# Mutating a minibinder against an HD/PDEase domain-containing protein

The target is an HD/PDEase domain-containing protein from Bacillota.

Target sequence: MLPTREEALKLIRDGLLFNPGPWGKHCLTAAHCAEKIASACGDMDVEKAYILGLLHDIGRKFGVRHLGHVYDGYVYMKSLGYDEVAKICLTHSFNNHTIDEYIGKFDVIDEELTIIKTELAKTIYDEYDRLIQLCDCLAGAEGVLDIENRMNDVKKRYGFYPQDKWNSNMNLKQYFEGKMNKDIYLICEKDTFAPGDL

Starting minibinder: MLFEIYYKKIIDYLEENKEEIEKNPNTVAGKVARLLILFMAKSSKEESKELIKEVFKKIPNEKLYKLLKSFIDSLEELK

Every structure and every effect on binding described here comes from computation, not from experiment.

## 1. N26F

The binder's N26, in helix 2, hydrogen-bonds to the backbone of target L17 and rests against target F18. The N26F variant is predicted to show reduced binding. It cannot be placed on the target with confidence, so the likely reason is an inference: a phenyl ring might suit F18, but it cannot replace the amide's hydrogen bond. The starting sequence remains the working design.

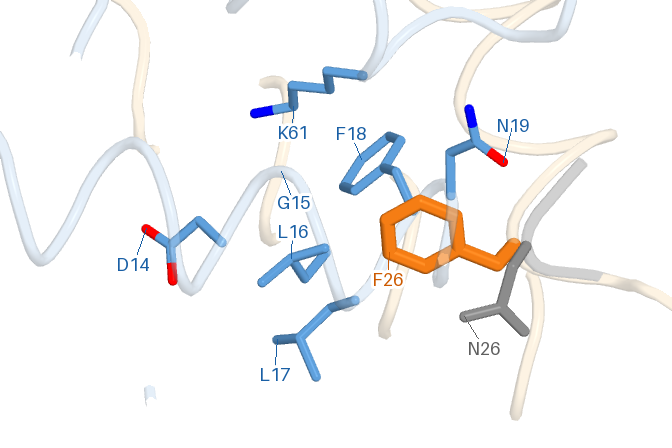
N26F laid onto the earlier pose near target L17 and F18, with the old side chain gray, the new one orange and target residues blue. In every panel, a dashed line is a polar contact in that particular model; the text counts only contacts that most of the models share.

## 2. I37Q

Further along helix 2, I37 sits against the target's F62, V75 and Y76. For I37Q, the computed call is weakened binding relative to the working design, and no reliable pose emerges. Pressing a polar amide into this largely hydrophobic patch probably costs it its water without offering enough in return. I37 stays.

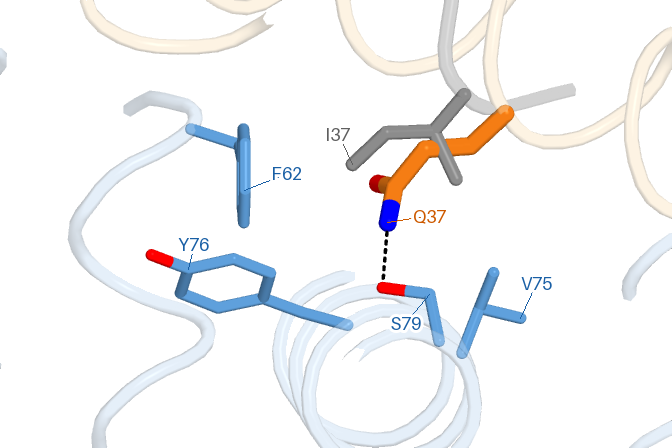
I37Q with target F62, V75, Y76 and S79.

## 3. F71W+K79I

The binder's F71, in helix 4, touches target F18, K61, F62 and Y76, while K79, at the binder's C-terminus, hydrogen-bonds to the backbone of target S79. With F71W+K79I, the result is a looser predicted binder than the working design. The pose is uncertain. Tryptophan may be too large for the site, and isoleucine has no side-chain donor, but the two effects cannot be separated. Neither mutation is kept.

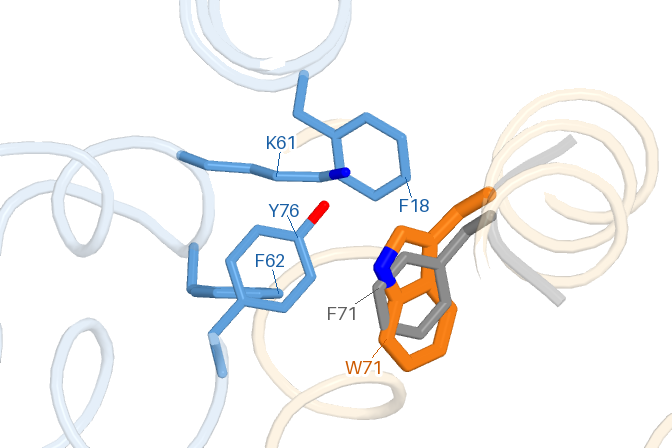
F71W among target F18, K61, F62 and Y76.

## 4. F71R

This mutant puts arginine in place of the same binder ring, which lies among the target's aromatic residues and K61. The F71R variant is predicted to bind far more weakly, and it has no dependable pose. Arginine would bring a positive charge into aromatic surroundings and close to target K61, probably a poor exchange for a well-seated phenylalanine. F71 is retained.

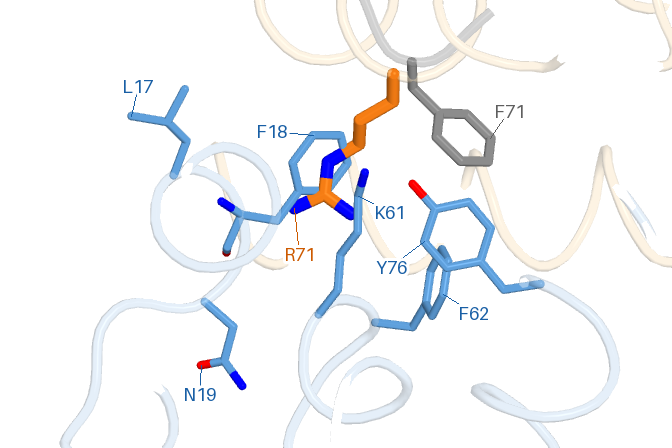
F71R laid onto the earlier pose, with target F18, K61, F62 and Y76.

## 5. K79R

Here the binder's terminal lysine, with its hydrogen bond to the backbone of target S79, becomes arginine. The prediction for K79R is improved binding relative to the working design. Yet R79 makes no persistent contact with the target, so the contacts do not explain the gain. The mutant becomes the working design.

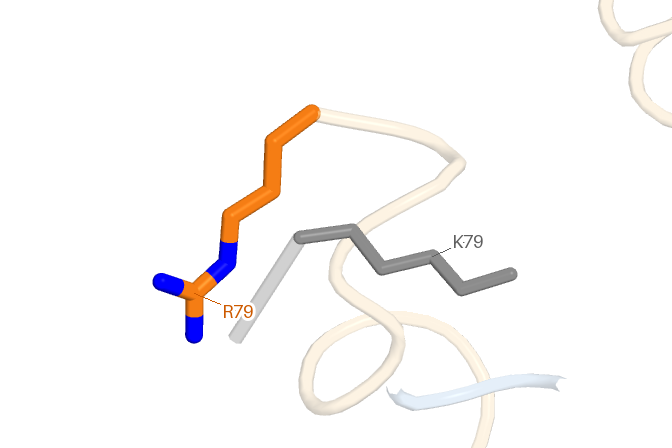
K79R, with the old binder laid onto the new pose and no target residue close enough to draw.

## 6. R34S+E77Y

The binder's R34, in helix 2, forms salt bridges with target D72 and E112 and lies against F62, although the target's like-charged R65 is close by. E77, in the binder's tail, only grazes target S79. Together, R34S+E77Y give a much looser predicted binder, which cannot be positioned reliably. Serine has neither the reach nor the charge for those salt bridges, which makes it the natural suspect, but E77Y may contribute too. Both are dropped.

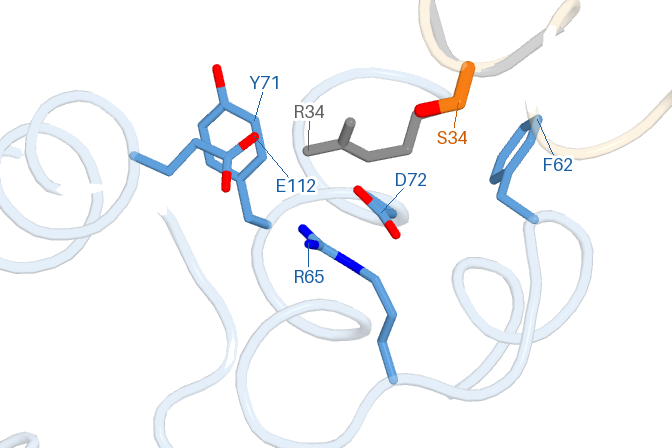
R34S laid onto the earlier pose, with target F62, R65, D72 and E112.

## 7. G30V

G30, in the binder's helix 2, makes only glancing contact with target F18, K61 and F62. The G30V variant shows greatly reduced binding in the prediction, with no trustworthy pose. Light contact need not mean spare room. Glycine probably lets the helix lie close against the target, where a branched side chain would push it away. The working design keeps G30.

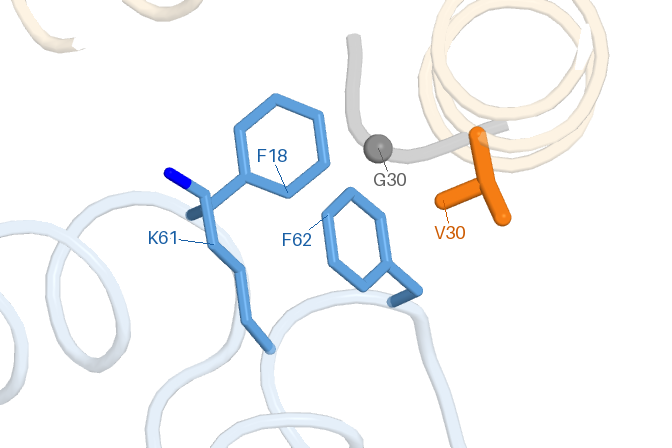
G30V beside target F18, K61 and F62.

## 8. L67F+E76F

The binder's L67, in helix 4, leans on target F18, and E76 in its tail just brushes target L80. For L67F+E76F, the computed call is weakened binding, and the placement on the target is unresolved. A larger ring might crowd F18, or the change in the tail might be responsible; the pair does not tell us which. Neither is carried forward.

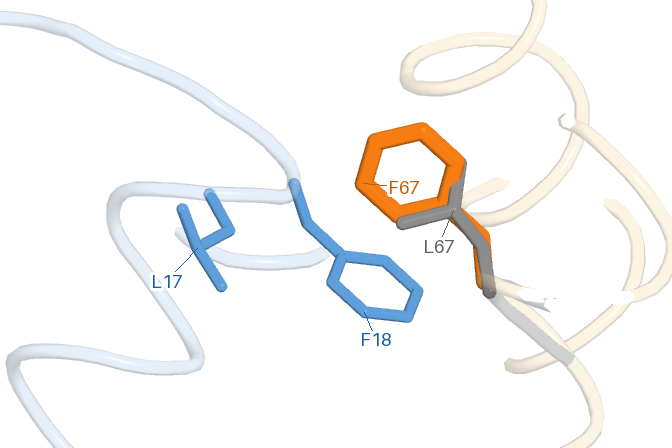
L67F near target L17 and F18.

## 9. L38Y

In the working design, L38 of helix 2 touches target Y71 and V75. L38Y turns it into a much tighter predicted binder.

The tyrosine still lies against target Y71, now also meets E112, and hydrogen-bonds to the target's R65, D72 and E112. The binder adjusts around it: R34 gives up its salt bridge to target E112 and settles against R65, while the binder's L75 picks up target Y76. Tyrosine probably suits this spot because its ring preserves the hydrophobic contact while its hydroxyl, both donor and acceptor, reaches charged groups that leucine cannot use. The working design now carries L38Y+K79R.

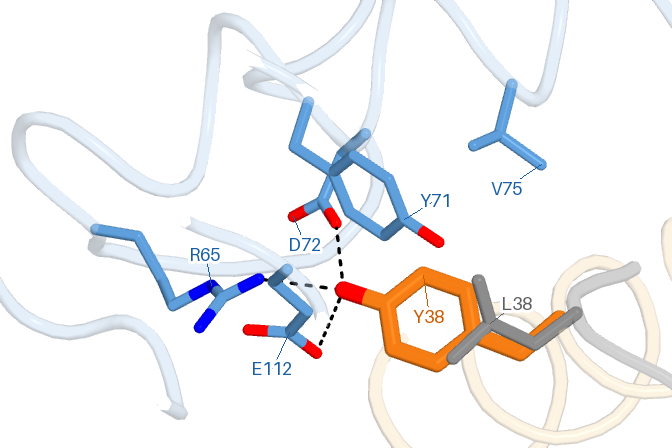
L38Y with target R65, Y71, D72, V75 and E112.

## 10. L75Y+R79K

Both mutations are in the binder's tail, where L75 rests on target Y76 and L80, and R79 skims target S79 and L80. The L75Y+R79K variant is predicted to show greatly improved binding.

Y75 lies against target S79 and L80 and hydrogen-bonds to S79. The restored K79 has no lasting target contact, and the binder's L78 loses its contact with target L80. A ring with a polar tip plausibly suits a surface where leucine adjoins serine, but the gain belongs to the pair of mutations. Both are kept, so the working design now differs from the start by L38Y+L75Y.

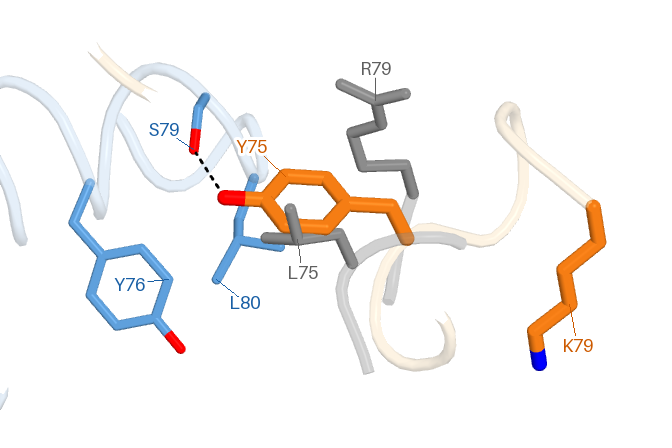
L75Y+R79K with target Y76, S79 and L80.

## 11. I37V+E54K

The binder's I37 still sits on target F62, V75 and Y76, whereas E54, in helix 3, has no regular contact with the target. For I37V+E54K, predicted binding is weakened relative to the working design.

V37 touches the same residues as isoleucine, and K54 makes no steady contact. Elsewhere, the binder's A33, Y75 and L78 gain contacts with target F18, Y76 and E7, respectively. However, R34 loses a hydrogen bond that it makes to the backbone of target F62 in the working design, and Y75 no longer rests on target S79. The interface seems to shift, though this mutant alone cannot assign the cause. The pair is discarded.

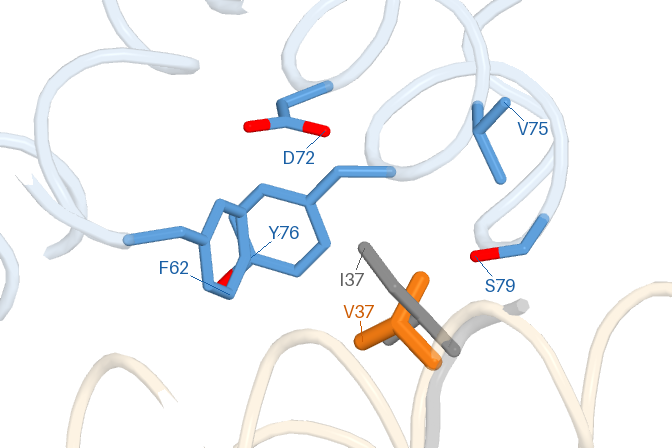
I37V with target F62, D72, V75, Y76 and S79.

## 12. V28A

V28 is in the binder's helix 2 but makes no consistent contact with the target. With V28A, the binder is predicted to be about as tight as the working design. Alanine does not engage the target either, and it suits a helix, so little change is chemically reasonable. The working design stays as it is.

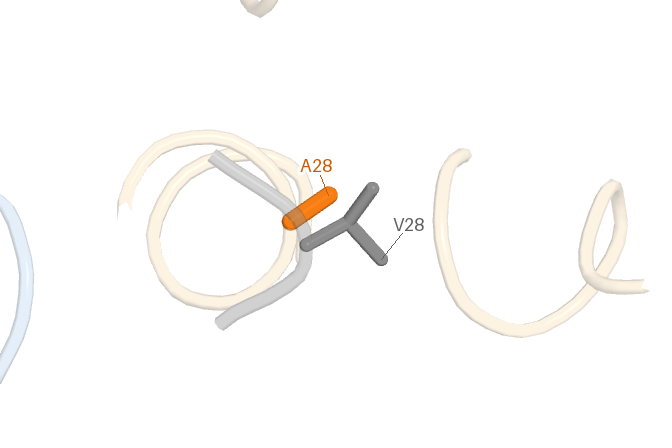
V28A, with no target residue near enough to be shown.

## 13. I37V

Now the binder's I37, on target F62, V75 and Y76, is shortened with no accompanying mutation. The I37V variant shows reduced predicted binding, so E54K is not needed to account for the loss in mutant 11.

Valine keeps the same neighbours, and again the binder loses the R34 hydrogen bond to target F62 and the packing of Y75 on target S79. The new contacts of A33 and Y75 recur, and the binder's S74 hydrogen-bonds to target K10, but these do not compensate. Taken with I37Q, this suggests that the site needs both the hydrophobicity and the full bulk of isoleucine, which is retained.

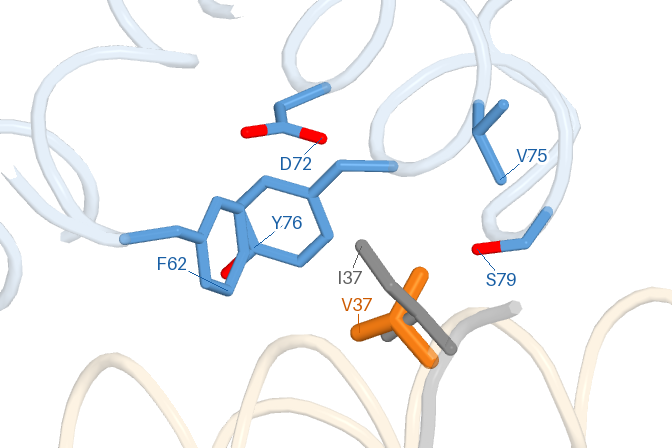
The single mutation I37V beside target F62, V75 and Y76.

## 14. K45D

K45, in the binder's helix 3, has no stable contact with the target. The computed call for K45D is weakened binding.

D45 makes no steady contact either, but the interface rearranges. The binder's L2 meets target E111, and its Y6 hydrogen-bonds to target Y71 and E112. Meanwhile Y38 loses its hydrogen bond to target R65 and its packing on Y71, and R34 loses its bond to the target's F62 backbone. The charge reversal may act at a distance, perhaps through the acidic patch around target E111, but direct contacts do not explain it. K45 stays.

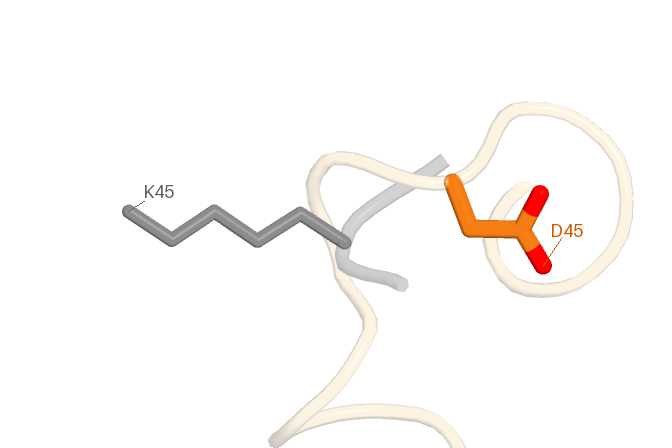
K45D, with the old binder laid onto the new pose and no target residue within drawing range.

## 15. K79R

The binder's K79, which now has no steady partner on the target, is changed to arginine again, this time alongside Y38 and Y75. Here K79R yields a far looser predicted binder than the working design.

R79 only brushes target S79 and L80. The binder's Y75 gains a hydrogen bond to the target's S79 backbone, and L78 meets target E7 and L11. These contacts do not explain so large a loss. Since the same mutation was favourable in mutant 5, its effect seems to depend on the rest of the binder, perhaps on how the tail sits around Y75. The lysine is kept.

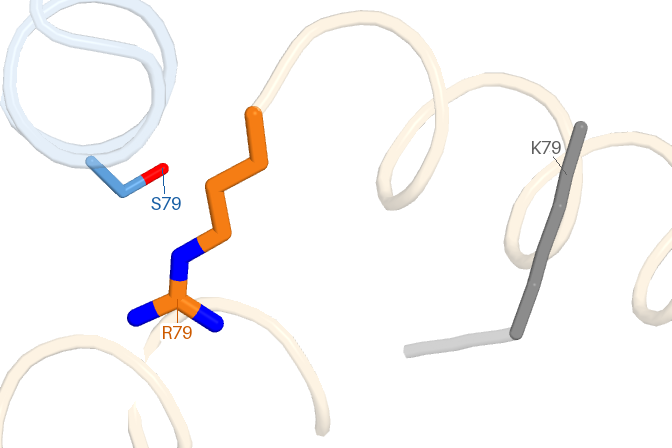
K79R near target S79, with the old binder laid onto the new pose.

## 16. K42L

The binder's K42, in helix 2, forms a salt bridge with target E111. The K42L variant is predicted to show reduced binding. Leucine finds no steady partner, and although the binder's Y38 gains contact with target V75, that apparently does not make up for the missing charge pair. K42 remains.

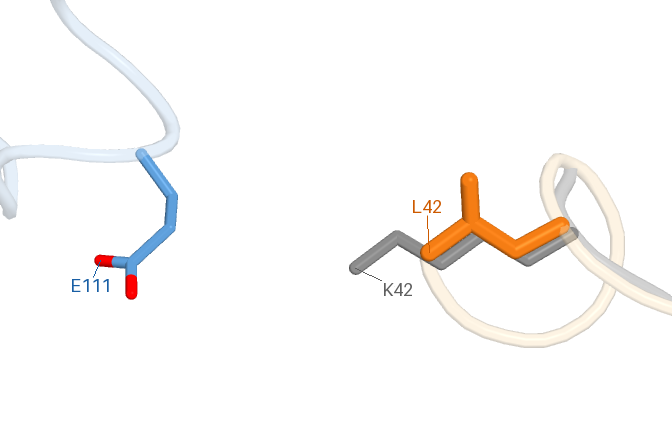
K42L beside target E111.

## 17. K42Y

This mutant replaces the same lysine, the binder's partner for target E111, with tyrosine. For K42Y, the prediction is weakened binding relative to the working design.

Y42 hydrogen-bonds to target Y71, and the binder's Y38 again touches target V75, but the salt bridge is gone, as is the R34 hydrogen bond to the target's F62 backbone. Both uncharged replacements fare worse, which suggests that the positive charge is what matters here. The mutation is not kept.

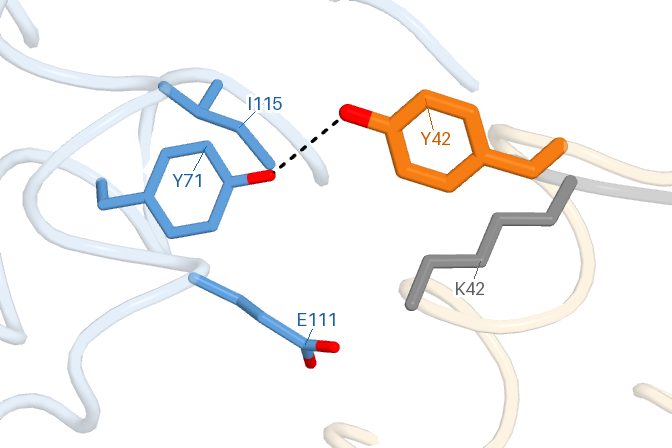
K42Y with target Y71, E111 and I115.

## The final design

The best design overall is mutant 10, which differs from the start by L38Y+L75Y. It is predicted to bind far better than the starting minibinder, and its interface is modelled with confidence.

Final sequence: MLFEIYYKKIIDYLEENKEEIEKNPNTVAGKVARLLIYFMAKSSKEESKELIKEVFKKIPNEKLYKLLKSFIDSYEELK

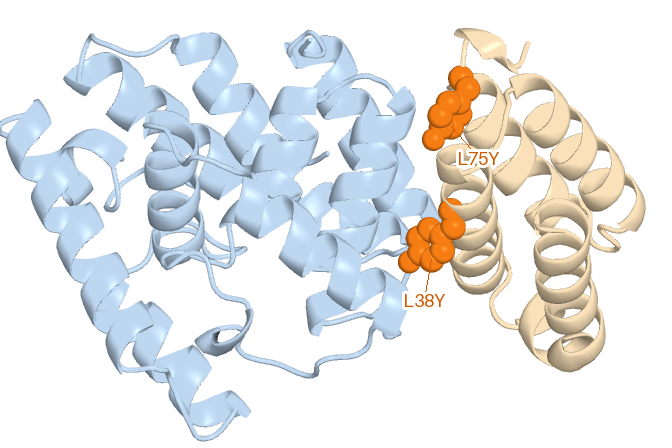
The final complex, with the target pale blue, the binder pale orange and the side chains that differ from the start as orange spheres.

## What this target wants from a binder

The predictions favour a close hydrophobic fit over the target's F18, F62, V75 and Y76. The binder's helix 2 supplies A29, A33 and a full-sized isoleucine at 37, with glycine at 30 apparently allowing a close approach. Helix 4 adds L67 and F71. At the edge of this patch, the binder's N26 provides an amide that hydrogen-bonds to the target's backbone, at F18 in the final model.

Around that core, the predictions favour matched polar groups. The binder's R34 pairs with target D72 and its K42 with target E111. Tyrosine at binder position 38, the clearest single gain, combines packing on target Y71 with hydrogen bonds to R65, D72 and E112. In the binder's tail, tyrosine at 75 covers target S79 and L80 and does best with lysine at 79.

They argue against phenylalanine at binder position 26, bulk at 30, a smaller or polar residue at 37, arginine at 71 and loss of the charge at 42. The cases against R34S, L67F and F71W are less certain, because each came with a second mutation. Positions without steady target contact also need care: V28A makes little predicted difference, but K45D is unfavourable, and so is K79R once both tyrosines are in place.